A tyrosine on one of the helices of lethal factor, the protease of anthrax toxin, offers both an aromatic face and a polar tip. It belongs to a site made of helices, strands and loops, which a 72-residue minibinder is to address. All structures here are models, and every effect on binding is predicted from them, not measured.

Target sequence: MLIASKLGISPASLPKIIEAQIKSGKNGATVANYRSNDFGETITINTDKKAVSVYKANKYASVKDGWSSQPNTVLHELSHGIHQRLVSELIRTPQGYRKAQQTGRLDAAIIKKGVSKYASTNSDEFHAELISGILSGKHYSKQILDDSILAASSNRIAKRLYKMGLKR

Starting binder: MYRLTMKRLEPDSTPENAYVLYRFEVAEEDLAEILELFKRDAGIYPVRPVGGNRRRIPYPDGRFVLVEEVAQ

Modelled complex:
């Protein structure tokens, strides 16, 4: 509800949120995930109480330690969806495809310092961490924002997020 | 007009419930160049027809693209 209002979109256009067991991978416990398929977009919140307890215990420490841009995992997963929608719109032409390819190209050390360590992993996590950071009230340098889909896209949501995230 | 759907097929999924990375429509005159850009991103294995006006183009990293002709 609040996120849809910030973006100026209907709550019905957001991914469906469900609760179910998520099998943990080799990279640690999974608290939530975002999936998009022919049946729609879904954010699954893990019902595994151990994974949820570990997340609740550590989410603010992860931000304090610089791993995450903000503590809300569901917001991070939603931000993957926002990123994918913006990319899908942009890559409809060869010119737009080339613009999308140029995003997430800053040196990993710059992204780590400017957004979060998780954001420096790859372009997808860069965007999820950046967008979720903006939605949580964080601000970012023009250098960071200009490396993102938010600068490459003419979509009104991208323009709004860019403006919300800009320092000064 | 063609609809392109890039998906990632995971071991426990079907083509229908496979993860959609991107879905978008391209003009006929742009189709070849867009497909060439996809080829450069992931490398190319042989194209596999899936019947009718649909094509499935697999990539080495477990992704595939569905190409469907749609009305303009």
């Amino acid at each position: 509800m609040l996120i849809a209002s910030k973006l100026g979109i209907s709550p019905a256009s957001l991914p469906k949120i469900i609760e179910a067991q998520i099998k943990s991978g080799k990279n640690g416990a999974t608290v939530a995930n975002y999936r998009s398929n022919d049946f729609g977009e879904t954010i699954t919140i893990n019902t595994d109480k151990k994974a949820v307890s570990v997340y609740k215990a550590n989410k603010y420490a992860s931000v304090k330690d610089g791993w995450s841009s903000q503590p809300n995992t569901v917001l991070h997963e939603l931000s993957h969806g926002i990123h994918q929608r913006l990319v899908s719109e942009l890559i409809r032409t060869p010119q737009g495809y080339r613009k999308a390819q140029q995003t997430g190209r800053l040196d990993a050390a710059i992204i780590k310092k400017g957004v979060s360590k998780y954001a420096s992993t790859n372009s997808d996590e860069f965007h999820a961490e950046l967008i979720s950071g903006i939605l949580s009230g964080k601000h970012y340098s023009k250098q960071i924002l200009d490396d993102s889909i938010l600068a490459a896209s003419s979509n009104r949501i991208a323009k709004r997020l860019y403006k919300m995230g800009l320092k000064r | 007009m063609y609809r392109l759907t890039m998906k990632r097929l995971e071991p426990d999924s079907t083509p229908e419930n496979a993860y959609v990375l991107y879905r978008f429509e391209v003009a006929e005159e742009d189709l070849a160049e867009i497909l060439e850009l996809f080829k450069r991103d992931a490398g190319i294995y042989p194209v596999r027809p899936v019947g009718g006006n649909r094509r499935r183009i697999p990539y080495p990293d477990g992704r595939f693209v569905l190409v469907e002709e749609v009305a303009q």

Each change is made in the binder and compared with the best design so far. The starting design cannot be placed reliably on the target, so what its residues touch is unknown.

Problem: Round 1 makes D41Y in the binder's first helix. What does trading a small acid for an aromatic ring do?

Solution: The variant is expected to be a weaker binder. Its placement remains uncertain, so no contact explains the loss.

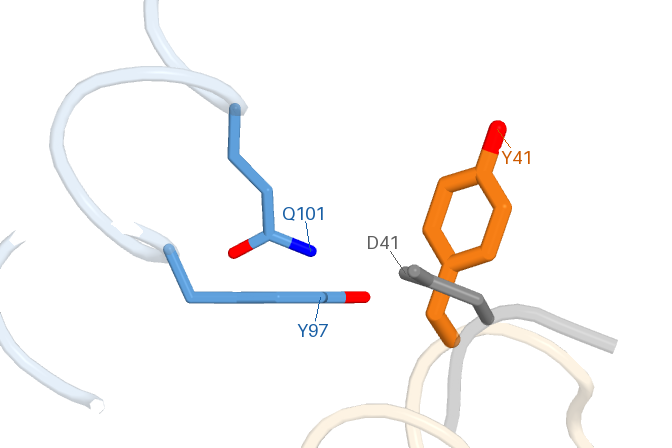
D41Y near the target's Tyr97 and Gln101, with the old side chain gray, the new one orange and target residues blue. These views use one predicted model apiece and draw its polar contacts as dashes; the text follows the consensus of the predictions, so the two can differ.

Problem: Round 2 tries K7R in the first strand. Does the form of the positive charge matter?

Solution: The swap is predicted to be tolerated, with no real gain, and is not kept. Both residues are long and basic, and neither gives a settled binding mode.

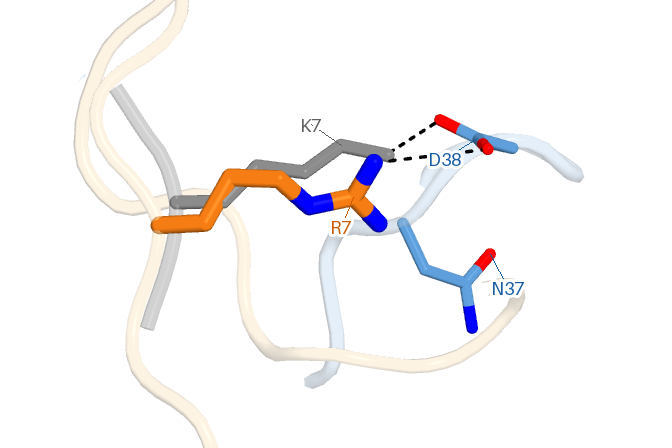
K7R with the target's Asn37 and Asp38.

Problem: Round 3 combines F24Y + D41E, adding a hydroxyl in the second strand and lengthening an acid in the first helix. How does the pair fare?

Solution: It ranks lower. The models offer no dependable interface, and the two effects cannot be separated.

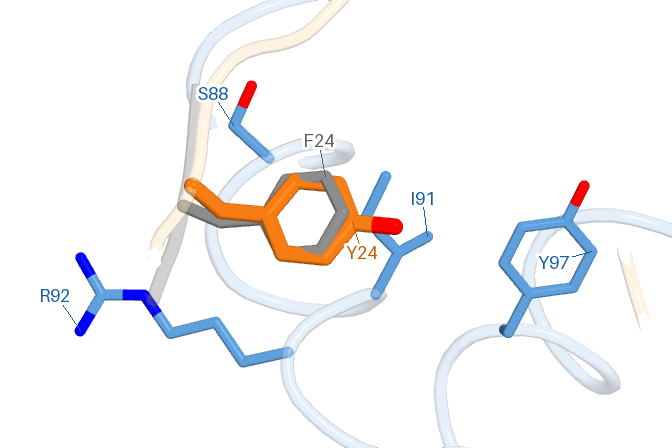
F24Y with the target's Ser88, Ile91, Arg92 and Tyr97.

Problem: Round 4 makes Y19Q + D41E. What happens when the longer acid accompanies an amide in place of a second-strand ring?

Solution: The combination is expected to reduce affinity. Glutamine has less packing surface than tyrosine, but with the docking unresolved, neither change can be blamed.

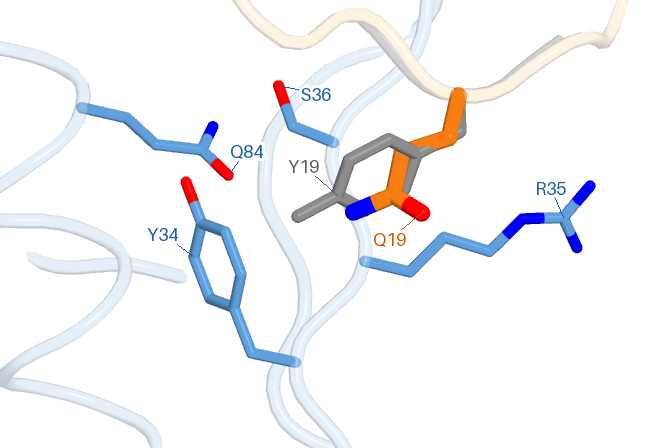
Y19Q with the target's Tyr34, Arg35, Ser36 and Gln84.

Problem: Round 5 tests D30E in the first helix. Does an extra methylene matter when the charge stays the same?

Solution: A weaker binder is predicted. The complex is too uncertain to show why.

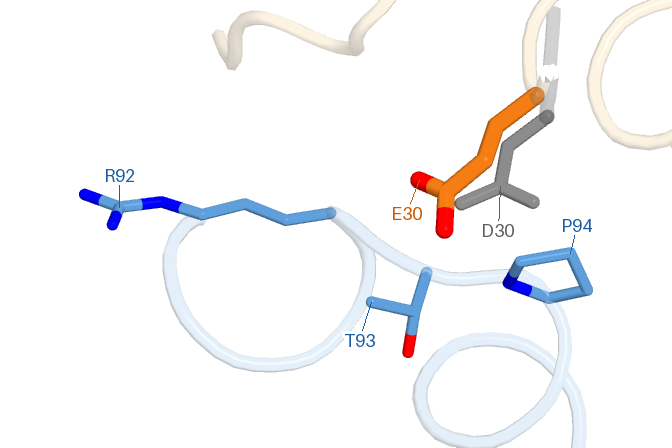
D30E with the target's Arg92, Thr93 and Pro94.

Problem: Round 6 shortens an acid in a binder loop with E16D. What follows?

Solution: Predicted affinity is essentially unchanged, and the binder still has no clear position. The starting design stays.

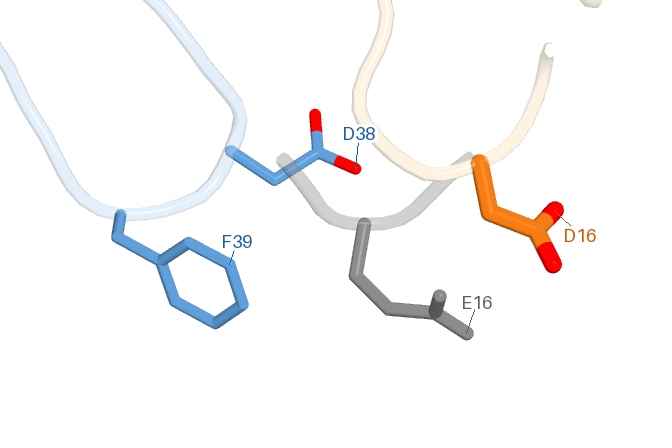
E16D with the target's Asp38 and Phe39.

Problem: Round 7 makes E10Q + F38E, removing a charge from a loop and putting one in place of a ring on the first helix. How does this rank?

Solution: It ranks lower, again without a reliable placement. Losing a hydrophobic helix residue could be costly, but so could losing the loop's acid.

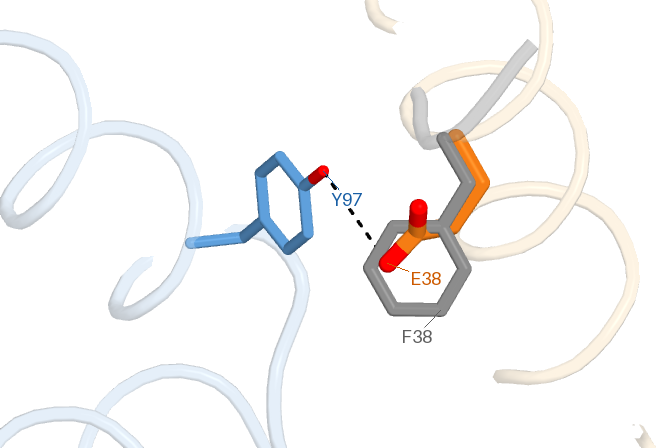
F38E with the target's Tyr97.

Problem: Round 8 introduces Y22V in the second strand. Valine suits strands but is much smaller than tyrosine, so what is the net effect?

Solution: The change is predicted to be damaging. Lost ring surface is a possible cause, though no trustworthy contacts confirm it.

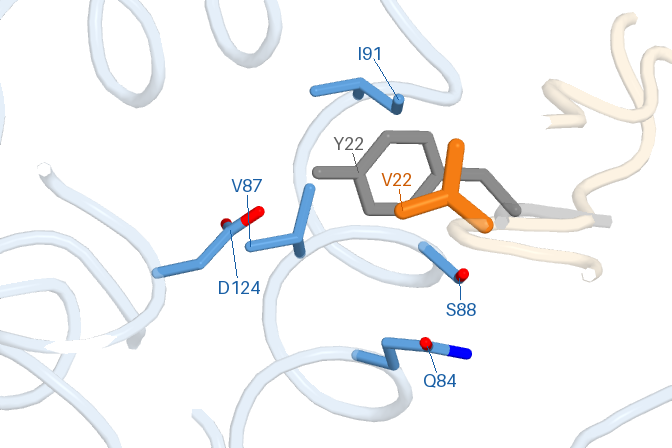
Y22V with the target's Gln84, Val87, Ser88, Ile91 and Asp124.

Problem: Round 9 puts V20P into the same strand. What does a more rigid backbone do here?

Solution: Affinity is expected to fall. The docking stays unresolved, but proline lacks a backbone NH and generally fits strands poorly.

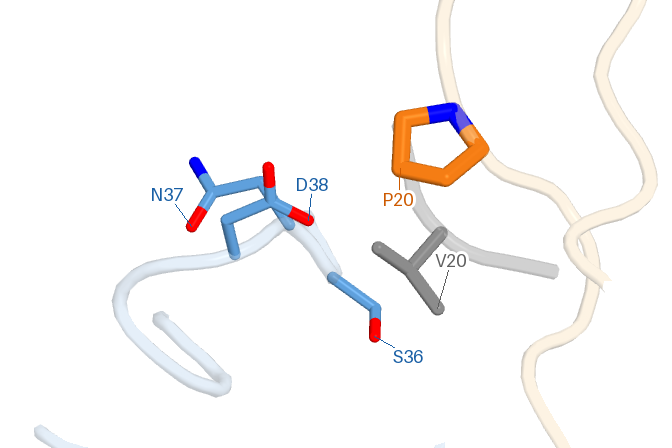
V20P with the target's Ser36, Asn37 and Asp38.

Problem: Round 10 pairs V20T + F38I, giving the strand a polar residue of similar shape and the helix a branched aliphatic one. What results?

Solution: The pair is expected to enhance affinity greatly and becomes the best design so far, now with a well-defined position. The binder's Thr20 packs against the target's Ser36, bonds with it backbone to backbone, and also forms a backbone hydrogen bond to the target's Gln84. The binder's Ile38 rests on the target's Tyr97. Threonine probably suits a polar strand edge and isoleucine an aromatic face, but neither change can take the credit alone.

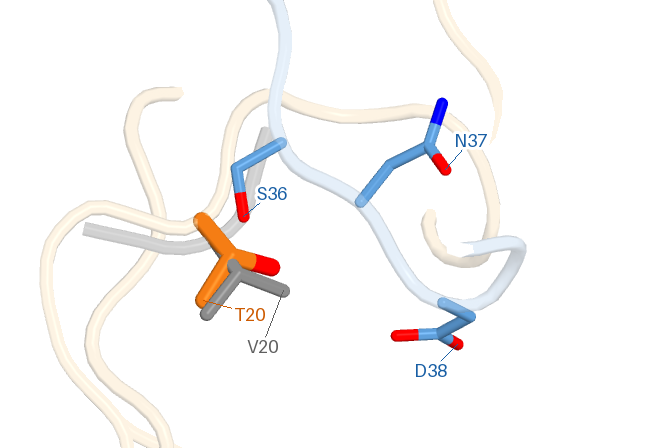
V20T with the target's Ser36, Asn37 and Asp38.

Problem: Round 11 applies F24Y to the design carrying V20T + F38I. The binder's Phe24 lies against the target's Ile91 and Arg92. What does a hydroxyl on that ring do?

Solution: It is predicted to be advantageous and is carried forward. Tyr24 keeps those contacts and also reaches the target's Ser88, while the binder's Asn17 now meets the target's Phe39. A ring with a polar tip may suit this partly polar patch, although no new hydrogen bond appears.

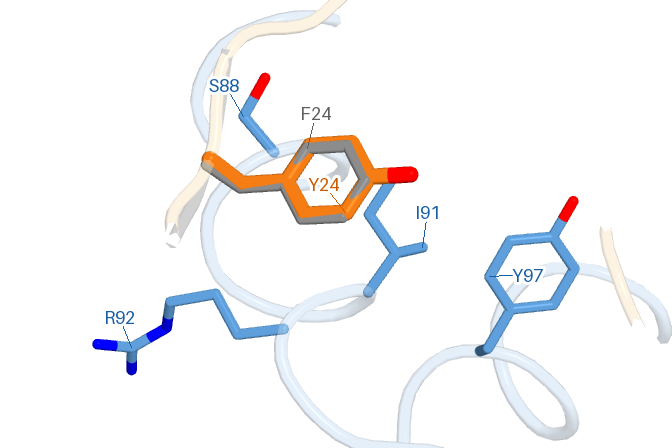
F24Y with the target's Ser88, Ile91, Arg92 and Tyr97.

Problem: Round 12 makes T20P. The binder's Thr20 packs and pairs with the target's Ser36, and its backbone bonds to the target's Gln84. How does proline compare?

Solution: The variant is expected to be a much weaker binder. Pro20 only grazes Ser36, and the hydrogen bonds at this position vanish. The binder's Lys7 and Glu10 lose their salt bridges to the target's Asp38 and Arg35, respectively, and its Glu16 loses a backbone pairing with Asp38. A new hydrogen bond from the binder's Tyr22 to the target's Asp124 does not compensate. Proline's missing NH and constrained backbone likely disrupt strand pairing, consistent with round 9.

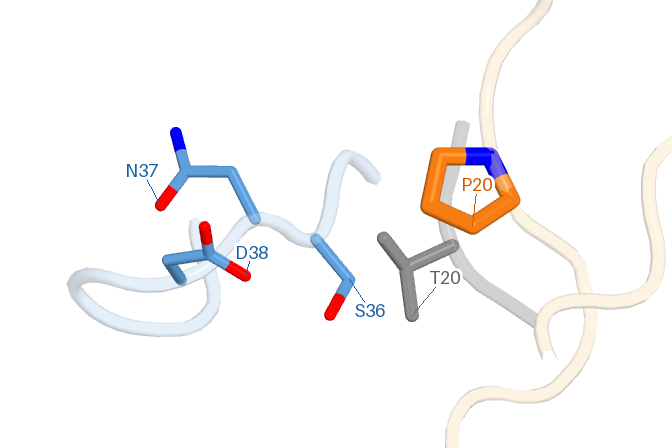
T20P with the target's Ser36, Asn37 and Asp38.

Problem: Round 13 tries R23Y in the second strand, where the binder's Arg23 forms a backbone hydrogen bond to the target's Ser88. Does the side chain matter?

Solution: This design ranks far lower. Tyr23 scarcely reaches Ser88. The binder's Thr20 gains contact with the target's Asn37, but Lys7 and Glu16 lose their links to the target's Asp38, and Glu16 leaves the target's Phe39. A flexible positive side chain may fit near that acidic loop better than a rigid, neutral ring.

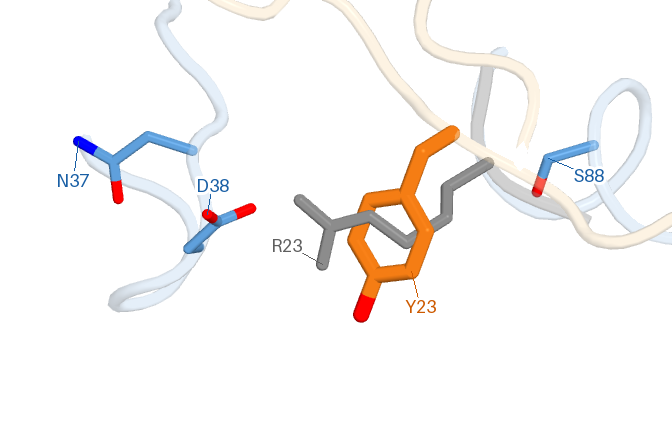
R23Y with the target's Asn37, Asp38 and Ser88.

Problem: Round 14 combines K7N + L37Y. The binder's Lys7 forms a salt bridge with the target's Asp38, and its Leu37 nestles against the target's Pro94, Tyr97 and Arg98. What do an amide and a ring do in their places?

Solution: Together they are expected to reduce affinity sharply. Tyr37 retains the packing and adds a hydrogen bond to Arg98, and the binder's Arg23 bonds to the backbone of the target's Asn37. Asn7, however, holds no lasting contact, and the binder's Glu10 and Glu16 lose their hold on the target's Arg35, Asp38 and Phe39. Removing the charge may release that side of the interface, though the larger ring could also shift the binder.

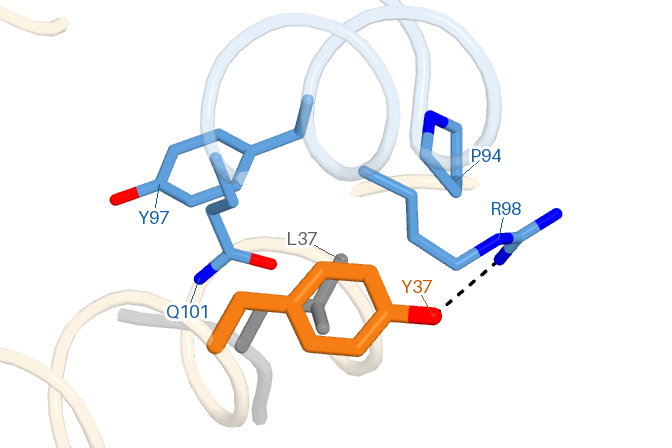
L37Y with the target's Pro94, Tyr97, Arg98 and Gln101.

Problem: Round 15 makes Y22W + E25L in the second strand. The binder's Tyr22 sits against the target's Gln84, Val87 and Ile91, while its Glu25 just brushes the target's Arg92. What does more hydrophobic surface bring?

Solution: The pair is predicted to be severely damaging, and the binder can no longer be placed reliably. Since valine at position 22 also ranked lower, tyrosine may be a good intermediate size, but E25L could be responsible here.

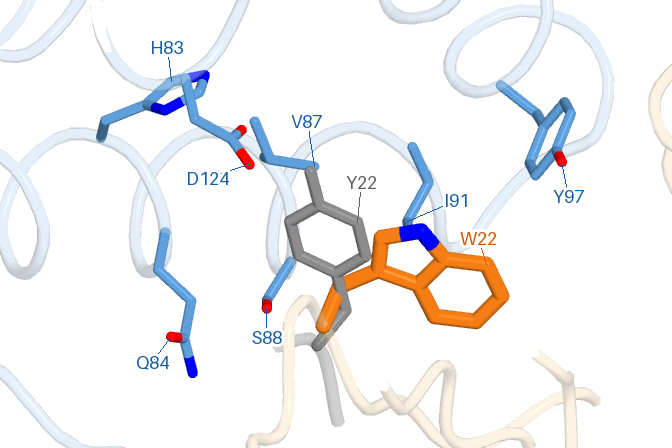
Y22W with the target's Gln84, Val87, Ile91 and neighboring residues.

Problem: Round 16 tests D41E alone. The binder's Asp41 hydrogen bonds to the target's Tyr97 and Gln101 and packs against Tyr97. What does a longer reach do?

Solution: The design is expected to be a stronger binder, and the change is kept. Glu41 has the same partners, so the contacts alone do not explain the gain; its length may allow more comfortable geometry. F24Y + D41E ranked lower in round 3, which suggests that their value depends on the interface that came with V20T + F38I.

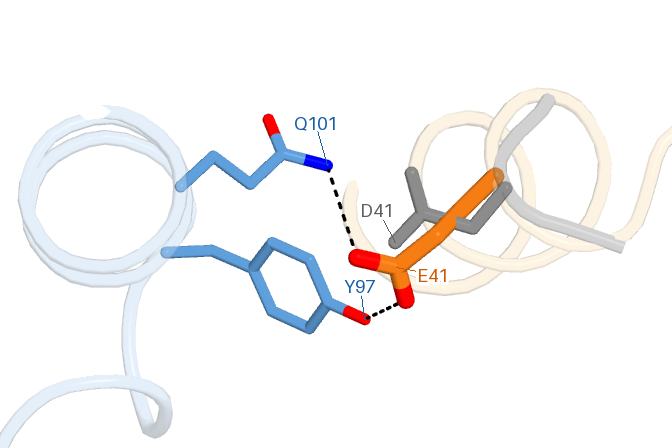
D41E with the target's Tyr97 and Gln101.

The best design overall carries V20T + F24Y + F38I + D41E. It ranks far higher than the start, and its interface is modeled with confidence.

Final binder: MYRLTMKRLEPDSTPENAYTLYRYEVAEEDLAEILELIKREAGIYPVRPVGGNRRRIPYPDGRFVLVEEVAQ

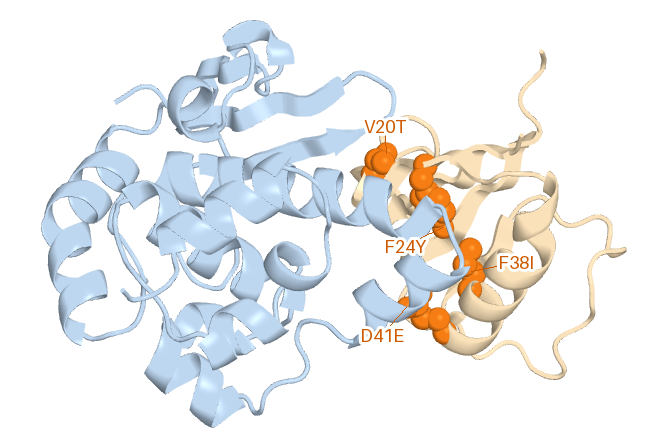
The final complex, with the target pale blue, the binder pale orange and side chains that differ from the start as orange spheres.

The predictions favor a binder strand that pairs with the target's Ser36 and runs past its Gln84 and Ser88. Position 20 needs a backbone able to hydrogen bond, as threonine provides. Binder tyrosines supply the packing: Tyr19 on the target's Tyr34, Arg35 and Gln84, Tyr22 on Gln84, Val87 and Ile91, and Tyr24 on Ile91 and Arg92.

Around the target's Pro94 and Tyr97, the models favor a helix with aliphatic residues at binder positions 34, 37 and 38. Glutamate at 41 is preferred for bonding to the target's Tyr97 and Gln101. Complementary charges complete the final interface: the binder's Lys7 and Arg23 meet the target's Asp38, its Glu10 meets Arg35, and its Glu33 meets Arg98.

The predictions argue against proline at binder position 20, tyrosine at 23 and, less firmly, resizing the ring at 22 or removing the charge at 7. They also discourage gaining a local hydrogen bond at the expense of the contacts around the target's Arg35, Asp38 and Phe39.